The site considered here asks a binder to complement several kinds of chemistry at once: exposed carboxylates, small polar loop residues and nonpolar side chains on neighbouring strands. It belongs to a DUF6894 domain-containing protein from the Rhizobium/Agrobacterium group, and the binder is an antibody Fv. All structures and changes in binding are computed, not measured.

Target sequence: MTEFYFNIVTAAGTILDDEGTDLRDLDIAQTQAVKDVRALMSDAILGGRDISGRVVEICDSSGEVLRTVPFMDTFTRES

Starting Fv: VH: EVTLKESGPALVKPTQTLTLTCTFSGFSLDTRGNAVGWIRQPPGKALEWLANIWSKDKKDYNPSLKNRLTISKDTSKNQVVLTMTNMDPVDTATYYCARIQSKAFDVWGQGTMVTVSS VL: DIQMTQSPSSLSASVGDRVTITCLASEDTGYDVAWYQQKPGKAPKLLIYAAFLLQSGVPSRFSGSGSGTDYTLTISSLQPEDFATYYCQQSGSYPWTFGGGTKVEIK

Folding the sequences together gives this model.
Amino acid sequence: MTEFYFNIVTAAGTILDDEGTDLRDLDIAQTQAVKDVRALMSDAILGGRDISGRVVEICDSSGEVLRTVPFMDTFTRES
Amino acid sequence: EVTLKESGPALVKPTQTLTLTCTFSGFSLDTRGNAVGWIRQPPGKALEWLANIWSKDKKDYNPSLKNRLTISKDTSKNQVVLTMTNMDPVDTATYYCARIQSKAFDVWGQGTMVTVSS
Amino acid sequence: DIQMTQSPSSLSASVGDRVTITCLASEDTGYDVAWYQQKPGKAPKLLIYAAFLLQSGVPSRFSGSGSGTDYTLTISSLQPEDFATYYCQQSGSYPWTFGGGTKVEIK
Repeated sequence: MTEFYFNIVTAAGTILDDEGTDLRDLDIAQTQAVKDVRALMSDAILGGRDISGRVVEICDSSGEVLRTVPFMDTFTRES
Repeated sequence: EVTLKESGPALVKPTQTLTLTCTFSGFSLDTRGNAVGWIRQPPGKALEWLANIWSKDKKDYNPSLKNRLTISKDTSKNQVVLTMTNMDPVDTATYYCARIQSKAFDVWGQGTMVTVSS
Repeated sequence: DIQMTQSPSSLSASVGDRVTITCLASEDTGYDVAWYQQKPGKAPKLLIYAAFLLQSGVPSRFSGSGSGTDYTLTISSLQPEDFATYYCQQSGSYPWTFGGGTKVEIK
């Protein structure tokens, strides 16, 4: 189990995760981030807002950003 | 407004140790996800990553230079310090410090030219 | 080490041209690719991060695309201020590495 922190980078600044979450590994942390991002975008769309320009930073306790998860990469656009 | 500025000697003799200081403002290096990195660029050549320092003092070094580099921070002074030992004329370059956000260098200092010559 | 092979090394273009610059990574980088612009005597400036995302204050004529190992920077309509050298950079694996650069010159 490793503690991960999920910061959200927006145009107005970064929303920090001060609580953290214990998860088995980084791949599971990314899966959790994708689910949370899709939920956030669903709520934003219902309110008429496009937040797809945001990014999740998955950090560890050292403060290192281990992985970035762009909101736009959590869904497939119909071409 | 985020700014960074490099300071240190413009001329270093071979074998000497280079010490560069990055003084920054407009962000805190105590915040998880924030970091400062060092990059150099020899005249007319590409950029080369040197080292990163993260908010909880994690340090990452270019392994080709690992035994020569030391990075540290003083968050109370908004400073990051890079030390590079055993300087050689091939180390002549412009040295930059930059803020890291989302694993990219989003704000750069103006750079400082370091010449290594006898 | 992930090598970033940037092409072309230089190109000549006219104002209004669509310009495409390519980086090929030796291994999968994830979405951790950035693009920088550098003018002579100046520090690099971040244009694109996370492969696709436009940095604040960067004109919308710049865009990033790609996945896995193949990444592209596109300038949809080249402007006089866009004549510069462009670098890609990966941060998916240490050491972080830059491409060799692409010089965009006036035709």

Numbering runs sequentially along each chain and follows no antibody scheme. Each round modifies the parent, meaning the best design so far, and is compared with it.

Round 1 tests heavy-chain S102K in CDR-H3, where Ser102 hydrogen-bonds to target Glu57 through both backbone and side chain. When this replacement is made, predicted binding falls sharply. The variant cannot be placed on the target with confidence. Although lysine complements the charge of glutamate, it probably cannot reproduce the close hydrogen-bond geometry of serine.

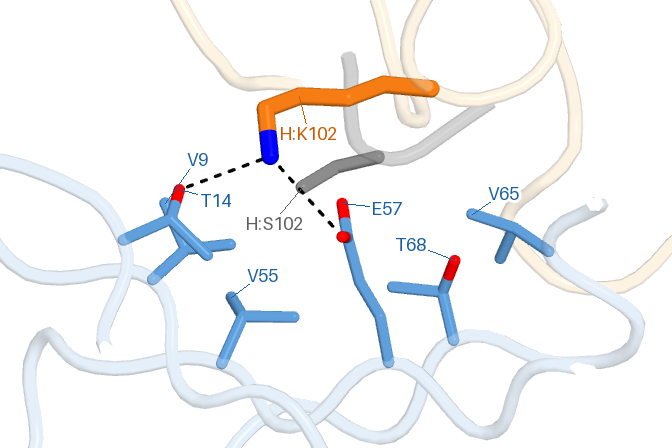
Heavy-chain S102K near target Thr14, Glu57 and Val65, with the old side chain gray, the new one orange and target residues blue. Here and below, any dashes link polar atoms that lie close in one sampled model; only those that persist from model to model count as bonds in the text.

Round 2 tests heavy-chain R32G in CDR-H1. Arg32 rests against target Tyr5 and Gly63, and its backbone hydrogen-bonds to target Asn7. Predicted binding by the variant trails far behind that of the parent. No reliable pose emerges, plausibly because glycine removes the side-chain packing and loosens the loop.

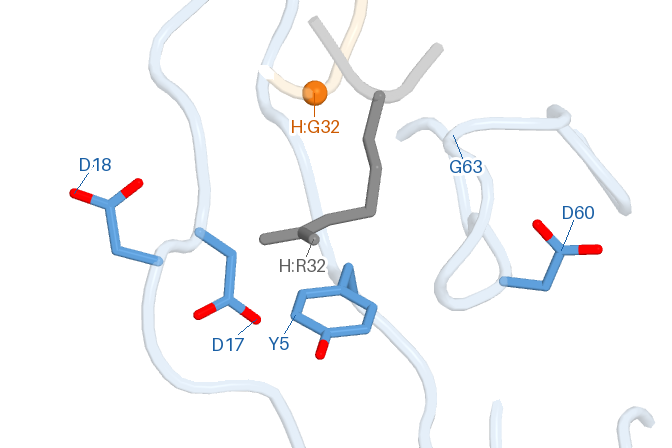
Heavy-chain R32G with target Tyr5, Asp17, Asp18, Asp60 and Gly63.

Round 3 examines heavy-chain T31W, at a CDR-H1 threonine that contacts target Leu16. The prediction is a large reduction in binding. The model settles on no dependable complex. An indole could in principle suit a leucine neighbour, but it may be too bulky for this space.

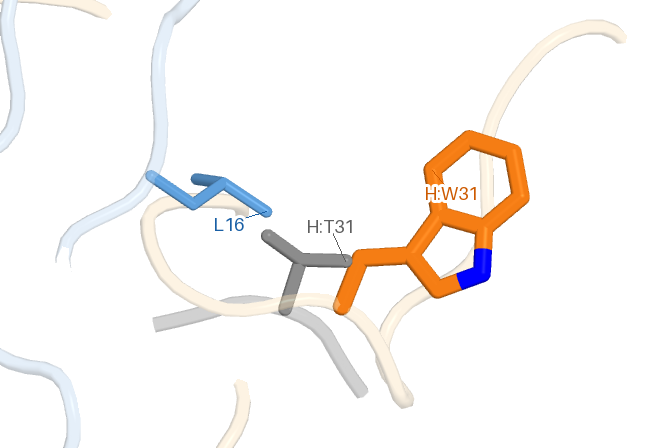
Heavy-chain T31W superimposed on the parent's pose, beside target Leu16.

Round 4 concerns heavy-chain K58Q in CDR-H2, where Lys58 lies against target Ser62 and Glu64 and forms a salt bridge with the latter. The variant is expected to bind about as tightly as the parent, which is retained. Gln58 only grazes those two residues. Elsewhere, heavy-chain Thr31 and Arg32 lose contacts, while heavy-chain Arg32, Ser55 and Lys56 gain others with target Ser61 or Ser62. These gains may offset the missing salt bridge.

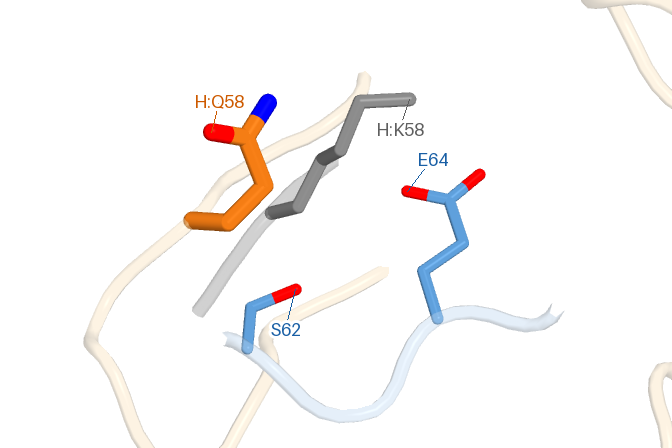
Heavy-chain K58Q with target Ser62 and Glu64.

Round 5 tests heavy-chain K103R. In CDR-H3, Lys103 runs along target Val65, Leu66 and Thr68 and hydrogen-bonds to the Leu66 backbone. With this replacement, computed binding stays about level, and the parent stands. Arg103 forms a salt bridge with target Glu64, contacts target Val65 and bonds to its backbone, while light-chain Asp32 loses its hydrogen bond to target Thr68. One set of polar contacts appears to be traded for another of similar value.

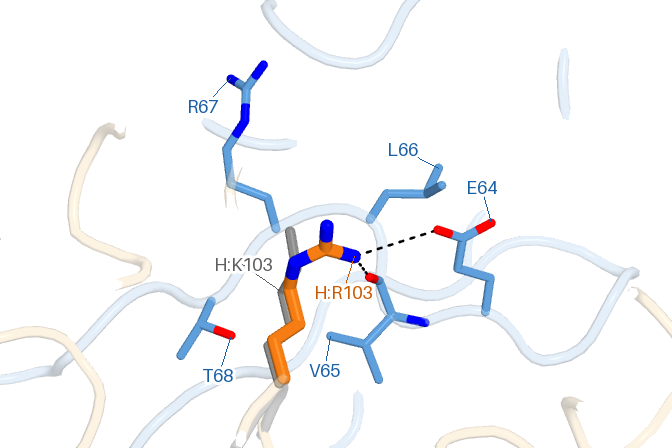
Heavy-chain K103R alongside target Glu64 through Thr68.

Round 6 combines heavy-chain S55K/Q101K. Ser55 in CDR-H2 makes only marginal contact with target Ser62 and Gly63, and Gln101 in CDR-H3 hydrogen-bonds to target Thr14. Predicted binding by the variant surpasses that of the parent, and both replacements are carried forward. Lys55 sits against target Ser62 with a backbone-to-backbone hydrogen bond, whereas Lys101 has no persistent partner. Among other shifts, heavy-chain Lys58 gains a salt bridge to target Asp60, and heavy-chain Thr31 and Arg32 lose contacts. Added positive charge may suit this acidic surface, but neither replacement can be credited separately.

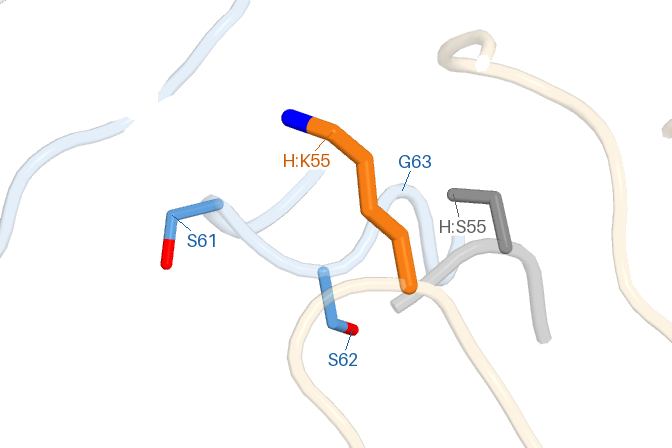
Heavy-chain S55K with target Ser61, Ser62 and Gly63.

Round 7 examines heavy-chain K58N. Lys58 now pairs with both target Asp60 and Glu64 and touches target Ser62. The prediction is much weaker binding. No trustworthy pose is obtained. Since glutamine is tolerated in round 4, charge loss alone is an incomplete explanation: asparagine may be too short, or the lysine may matter more now that it also engages target Asp60.

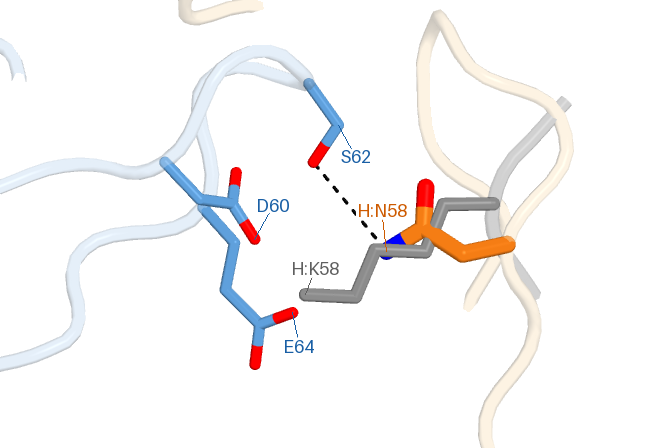
Heavy-chain K58N with target Asp60, Ser62 and Glu64.

Round 8 concerns heavy-chain R32Y. In the current parent, Arg32 hydrogen-bonds to the backbone of target Asp17 and forms a salt bridge with target Asp18. The variant is expected to bind more tightly and becomes the parent. Tyr32 lies against target Tyr5, Leu16, Ser61, Ser62 and Gly63 and hydrogen-bonds to the backbone of target Asp60. Together with the glycine result, this suggests that filling the space between these target segments matters more than carrying a positive charge.

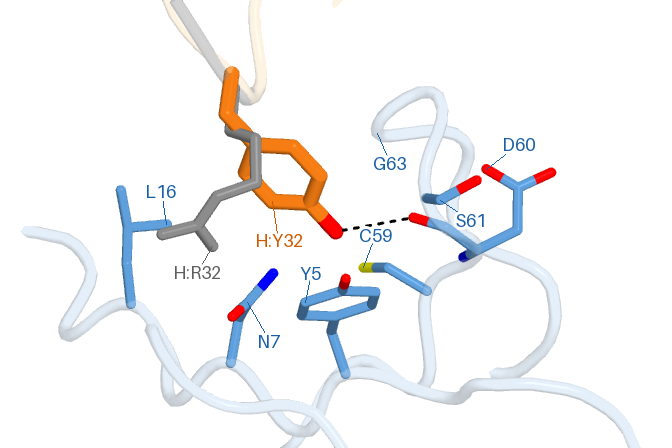
Heavy-chain R32Y among target Tyr5, Leu16, Asp60, Ser61 and Gly63.

Round 9 combines heavy-chain S102F/light-chain Y31D. The serine hydrogen-bonds to target Glu57, while the CDR-L1 tyrosine contacts target Pro70 and Asp73 and hydrogen-bonds to the latter. When both replacements are made, modelled binding drops steeply. The variant has no well-defined placement. Phenylalanine lacks the hydroxyl that engages target Glu57, and aspartate may be repelled by target Asp73, but their shares of the loss are unresolved.

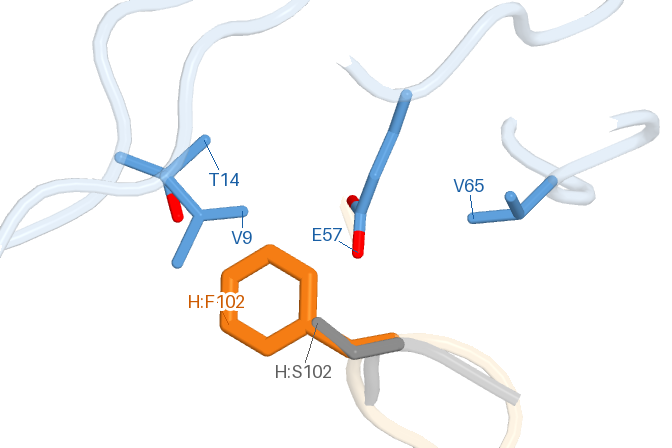
Heavy-chain S102F superimposed on the parent's pose, with target Val9, Thr14, Glu57 and Val65.

Round 10 tests light-chain A50R, at a CDR-L2 alanine that just brushes target Thr68. Predicted binding by the variant falls far short of the parent's. No convincing complex is found. Sparse contact need not imply spare room, and arginine may crowd the interface here.

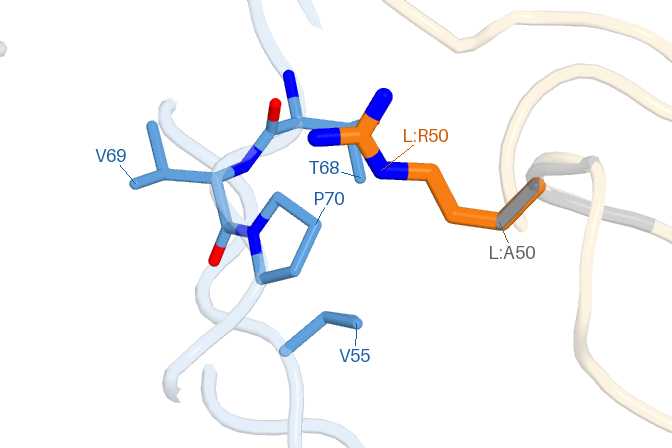
Light-chain A50R superimposed on the parent's pose, with target Val55, Thr68, Val69 and Pro70.

Round 11 examines light-chain F52V in CDR-L2, where Phe52 rests on target Val55 and Pro70. The calculation indicates greatly reduced binding. The variant's position on the target is uncertain. Valine preserves hydrophobicity but probably lacks the reach and flat surface needed to cover this nonpolar patch.

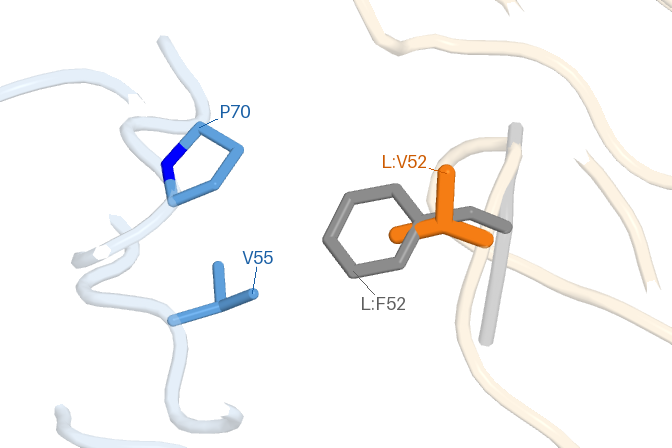
Light-chain F52V with target Val55 and Pro70.

Round 12 concerns heavy-chain D60R. This CDR-H2 aspartate holds its negative charge close to that of target Glu64. The variant is predicted to bind more tightly than the parent and takes its place. Arg60 forms a salt bridge with target Glu64. Heavy-chain Trp54 exchanges contact with target Gly63 for target Ser62, and heavy-chain Lys103 loses a hydrogen bond to the target Val65 backbone. Turning a repulsion into an attraction is the likeliest source of the gain.

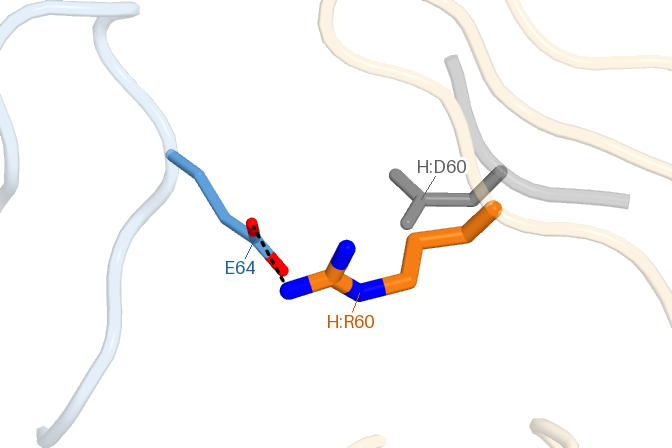
Heavy-chain D60R with target Glu64.

Round 13 combines heavy-chain W54S/light-chain F52L. The tryptophan lies against target Ser62 and Glu64, and the phenylalanine against target Val55 and Pro70. With these replacements, predicted binding declines severely. No pose can be assigned reliably. Both chains give up aromatic surface, which presumably weakens packing, although either replacement could dominate.

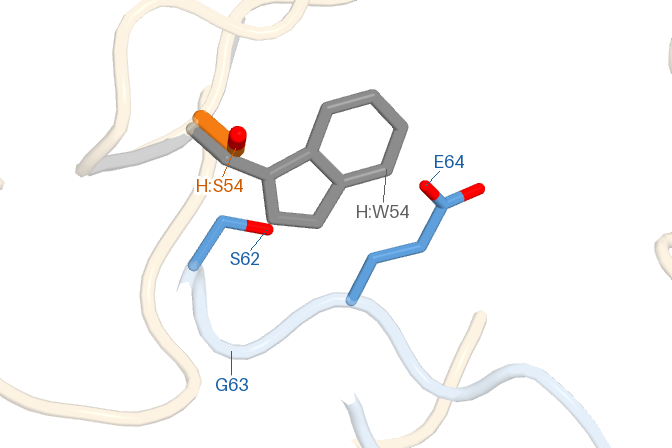
Heavy-chain W54S superimposed on the parent's pose, with target Ser62, Gly63 and Glu64.

Round 14 combines heavy-chain R60D/S102R, at residues that respectively form a salt bridge with target Glu64 and a hydrogen bond with target Glu57. Computed binding by the variant lags far behind that of the parent. Heavy-chain Asp60 again faces the like charge of target Glu64, and Arg102 contacts target Val9 and hydrogen-bonds to target Thr14 instead of Glu57. Both changes plausibly contribute, though this round does not separate them.

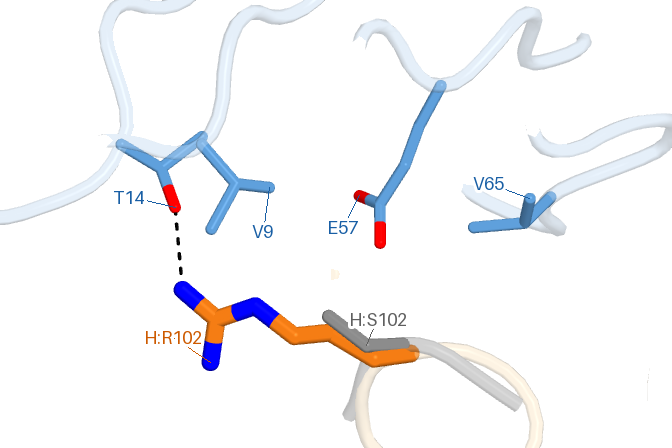
Heavy-chain S102R with target Val9, Thr14, Glu57 and Val65.

Round 15 examines heavy-chain K55D/light-chain Y49T. The lysine contacts target Ser62, and the tyrosine, a framework residue, lightly touches target Val9. The prediction is a major loss of binding. The model yields no credible arrangement of the complex. Aspartate may be repelled by the loop bearing target Asp60 and Glu64, and the tyrosine may support nearby binder loops, but neither effect is isolated.

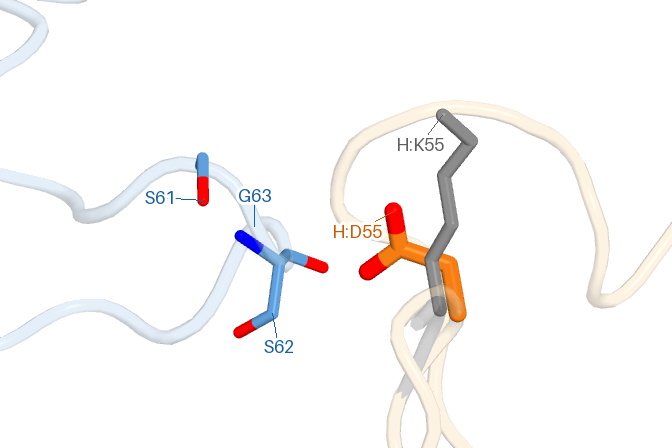
Heavy-chain K55D superimposed on the parent's pose, with target Ser61, Ser62 and Gly63.

Round 16 concerns light-chain Y31K/F52Y. Tyr31 contacts target Pro70 and Asp73, hydrogen-bonding to the latter, and Phe52 covers target Val55 and Pro70. The variant is expected to bind far more loosely. Lys31 forms a salt bridge with target Asp73, while Tyr52 leaves target Val55 to lie against target Pro70, Met72 and Asp73, with a hydrogen bond to that aspartate. The heavy chain both gains and loses contacts. These contacts do not readily explain so large a decline, although exposed polar bonds may be poor compensation for lost nonpolar packing.

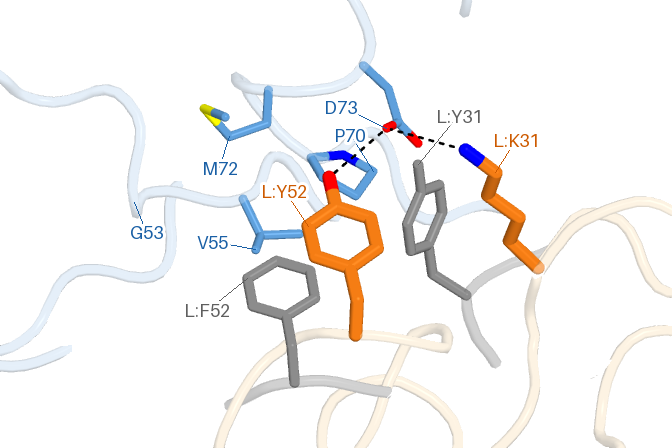
Light-chain Y31K/F52Y with target Val55, Pro70, Met72 and Asp73.

Round 17 tests heavy-chain S102R alone, replacing the serine that hydrogen-bonds to target Glu57. When this replacement is made, predicted binding falls sharply. Arg102 again reaches target Val9 and Thr14 without engaging Glu57, and heavy-chain Trp54, heavy-chain Lys56 and light-chain Leu53 lose contacts. The replacement is thus sufficient for a large predicted loss even with heavy-chain Arg60 present. As with lysine, a long side chain seems unable to substitute for the closely placed hydroxyl.

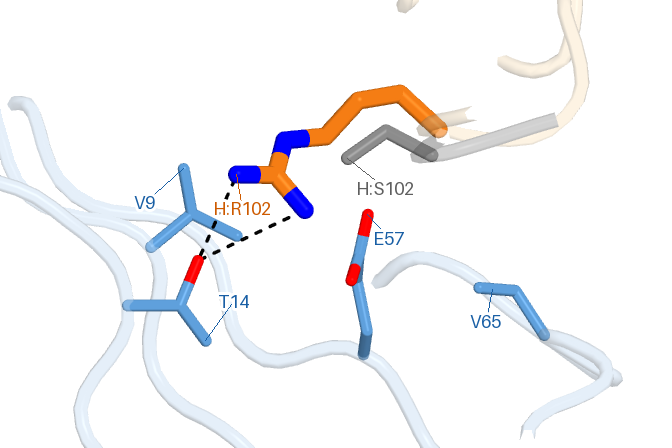
The single replacement heavy-chain S102R with target Val9, Thr14, Glu57 and Val65.

The best design overall is the round 12 variant, which carries heavy-chain R32Y/S55K/D60R/Q101K and an unchanged light chain. Its predicted binding is far better than that of the starting Fv, and its interface is modelled with confidence.

Final Fv: VH: EVTLKESGPALVKPTQTLTLTCTFSGFSLDTYGNAVGWIRQPPGKALEWLANIWKKDKKRYNPSLKNRLTISKDTSKNQVVLTMTNMDPVDTATYYCARIKSKAFDVWGQGTMVTVSS VL: DIQMTQSPSSLSASVGDRVTITCLASEDTGYDVAWYQQKPGKAPKLLIYAAFLLQSGVPSRFSGSGSGTDYTLTISSLQPEDFATYYCQQSGSYPWTFGGGTKVEIK

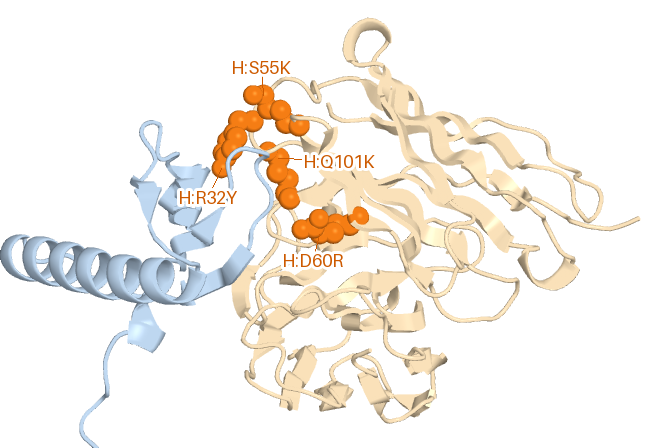
The whole final complex, with the target pale blue, the binder pale orange and side chains that differ from the start as orange spheres.

For this target, the predictions favor a basic CDR-H2 facing the acidic loop from target Asp60 to Glu64. Heavy-chain Lys58 and Arg60 supply the salt bridges, while heavy-chain Trp54, Lys55 and Lys56 lie against the loop's serines. Acidic side chains are best avoided here, most clearly at heavy-chain position 60. Heavy-chain position 58 is safest as lysine, since glutamine is tolerated in one parent and asparagine strongly disfavored in another. Heavy-chain position 32 favors tyrosine, which offers both broad packing and a hydrogen bond, and heavy-chain position 103 accepts lysine or arginine in the starting Fv.

The preference for positive charge is local. Target Glu57 is best met by the small hydroxyl side chain of heavy-chain Ser102, and long or bulky replacements are disfavored there, at heavy-chain Thr31 and at light-chain Ala50. Over target Val55, Pro70 and Asp73, the predictions favor keeping the aromatic rings of light-chain Phe52 and Tyr31, although the evidence for that tyrosine, as for heavy-chain Trp54, comes only from paired replacements.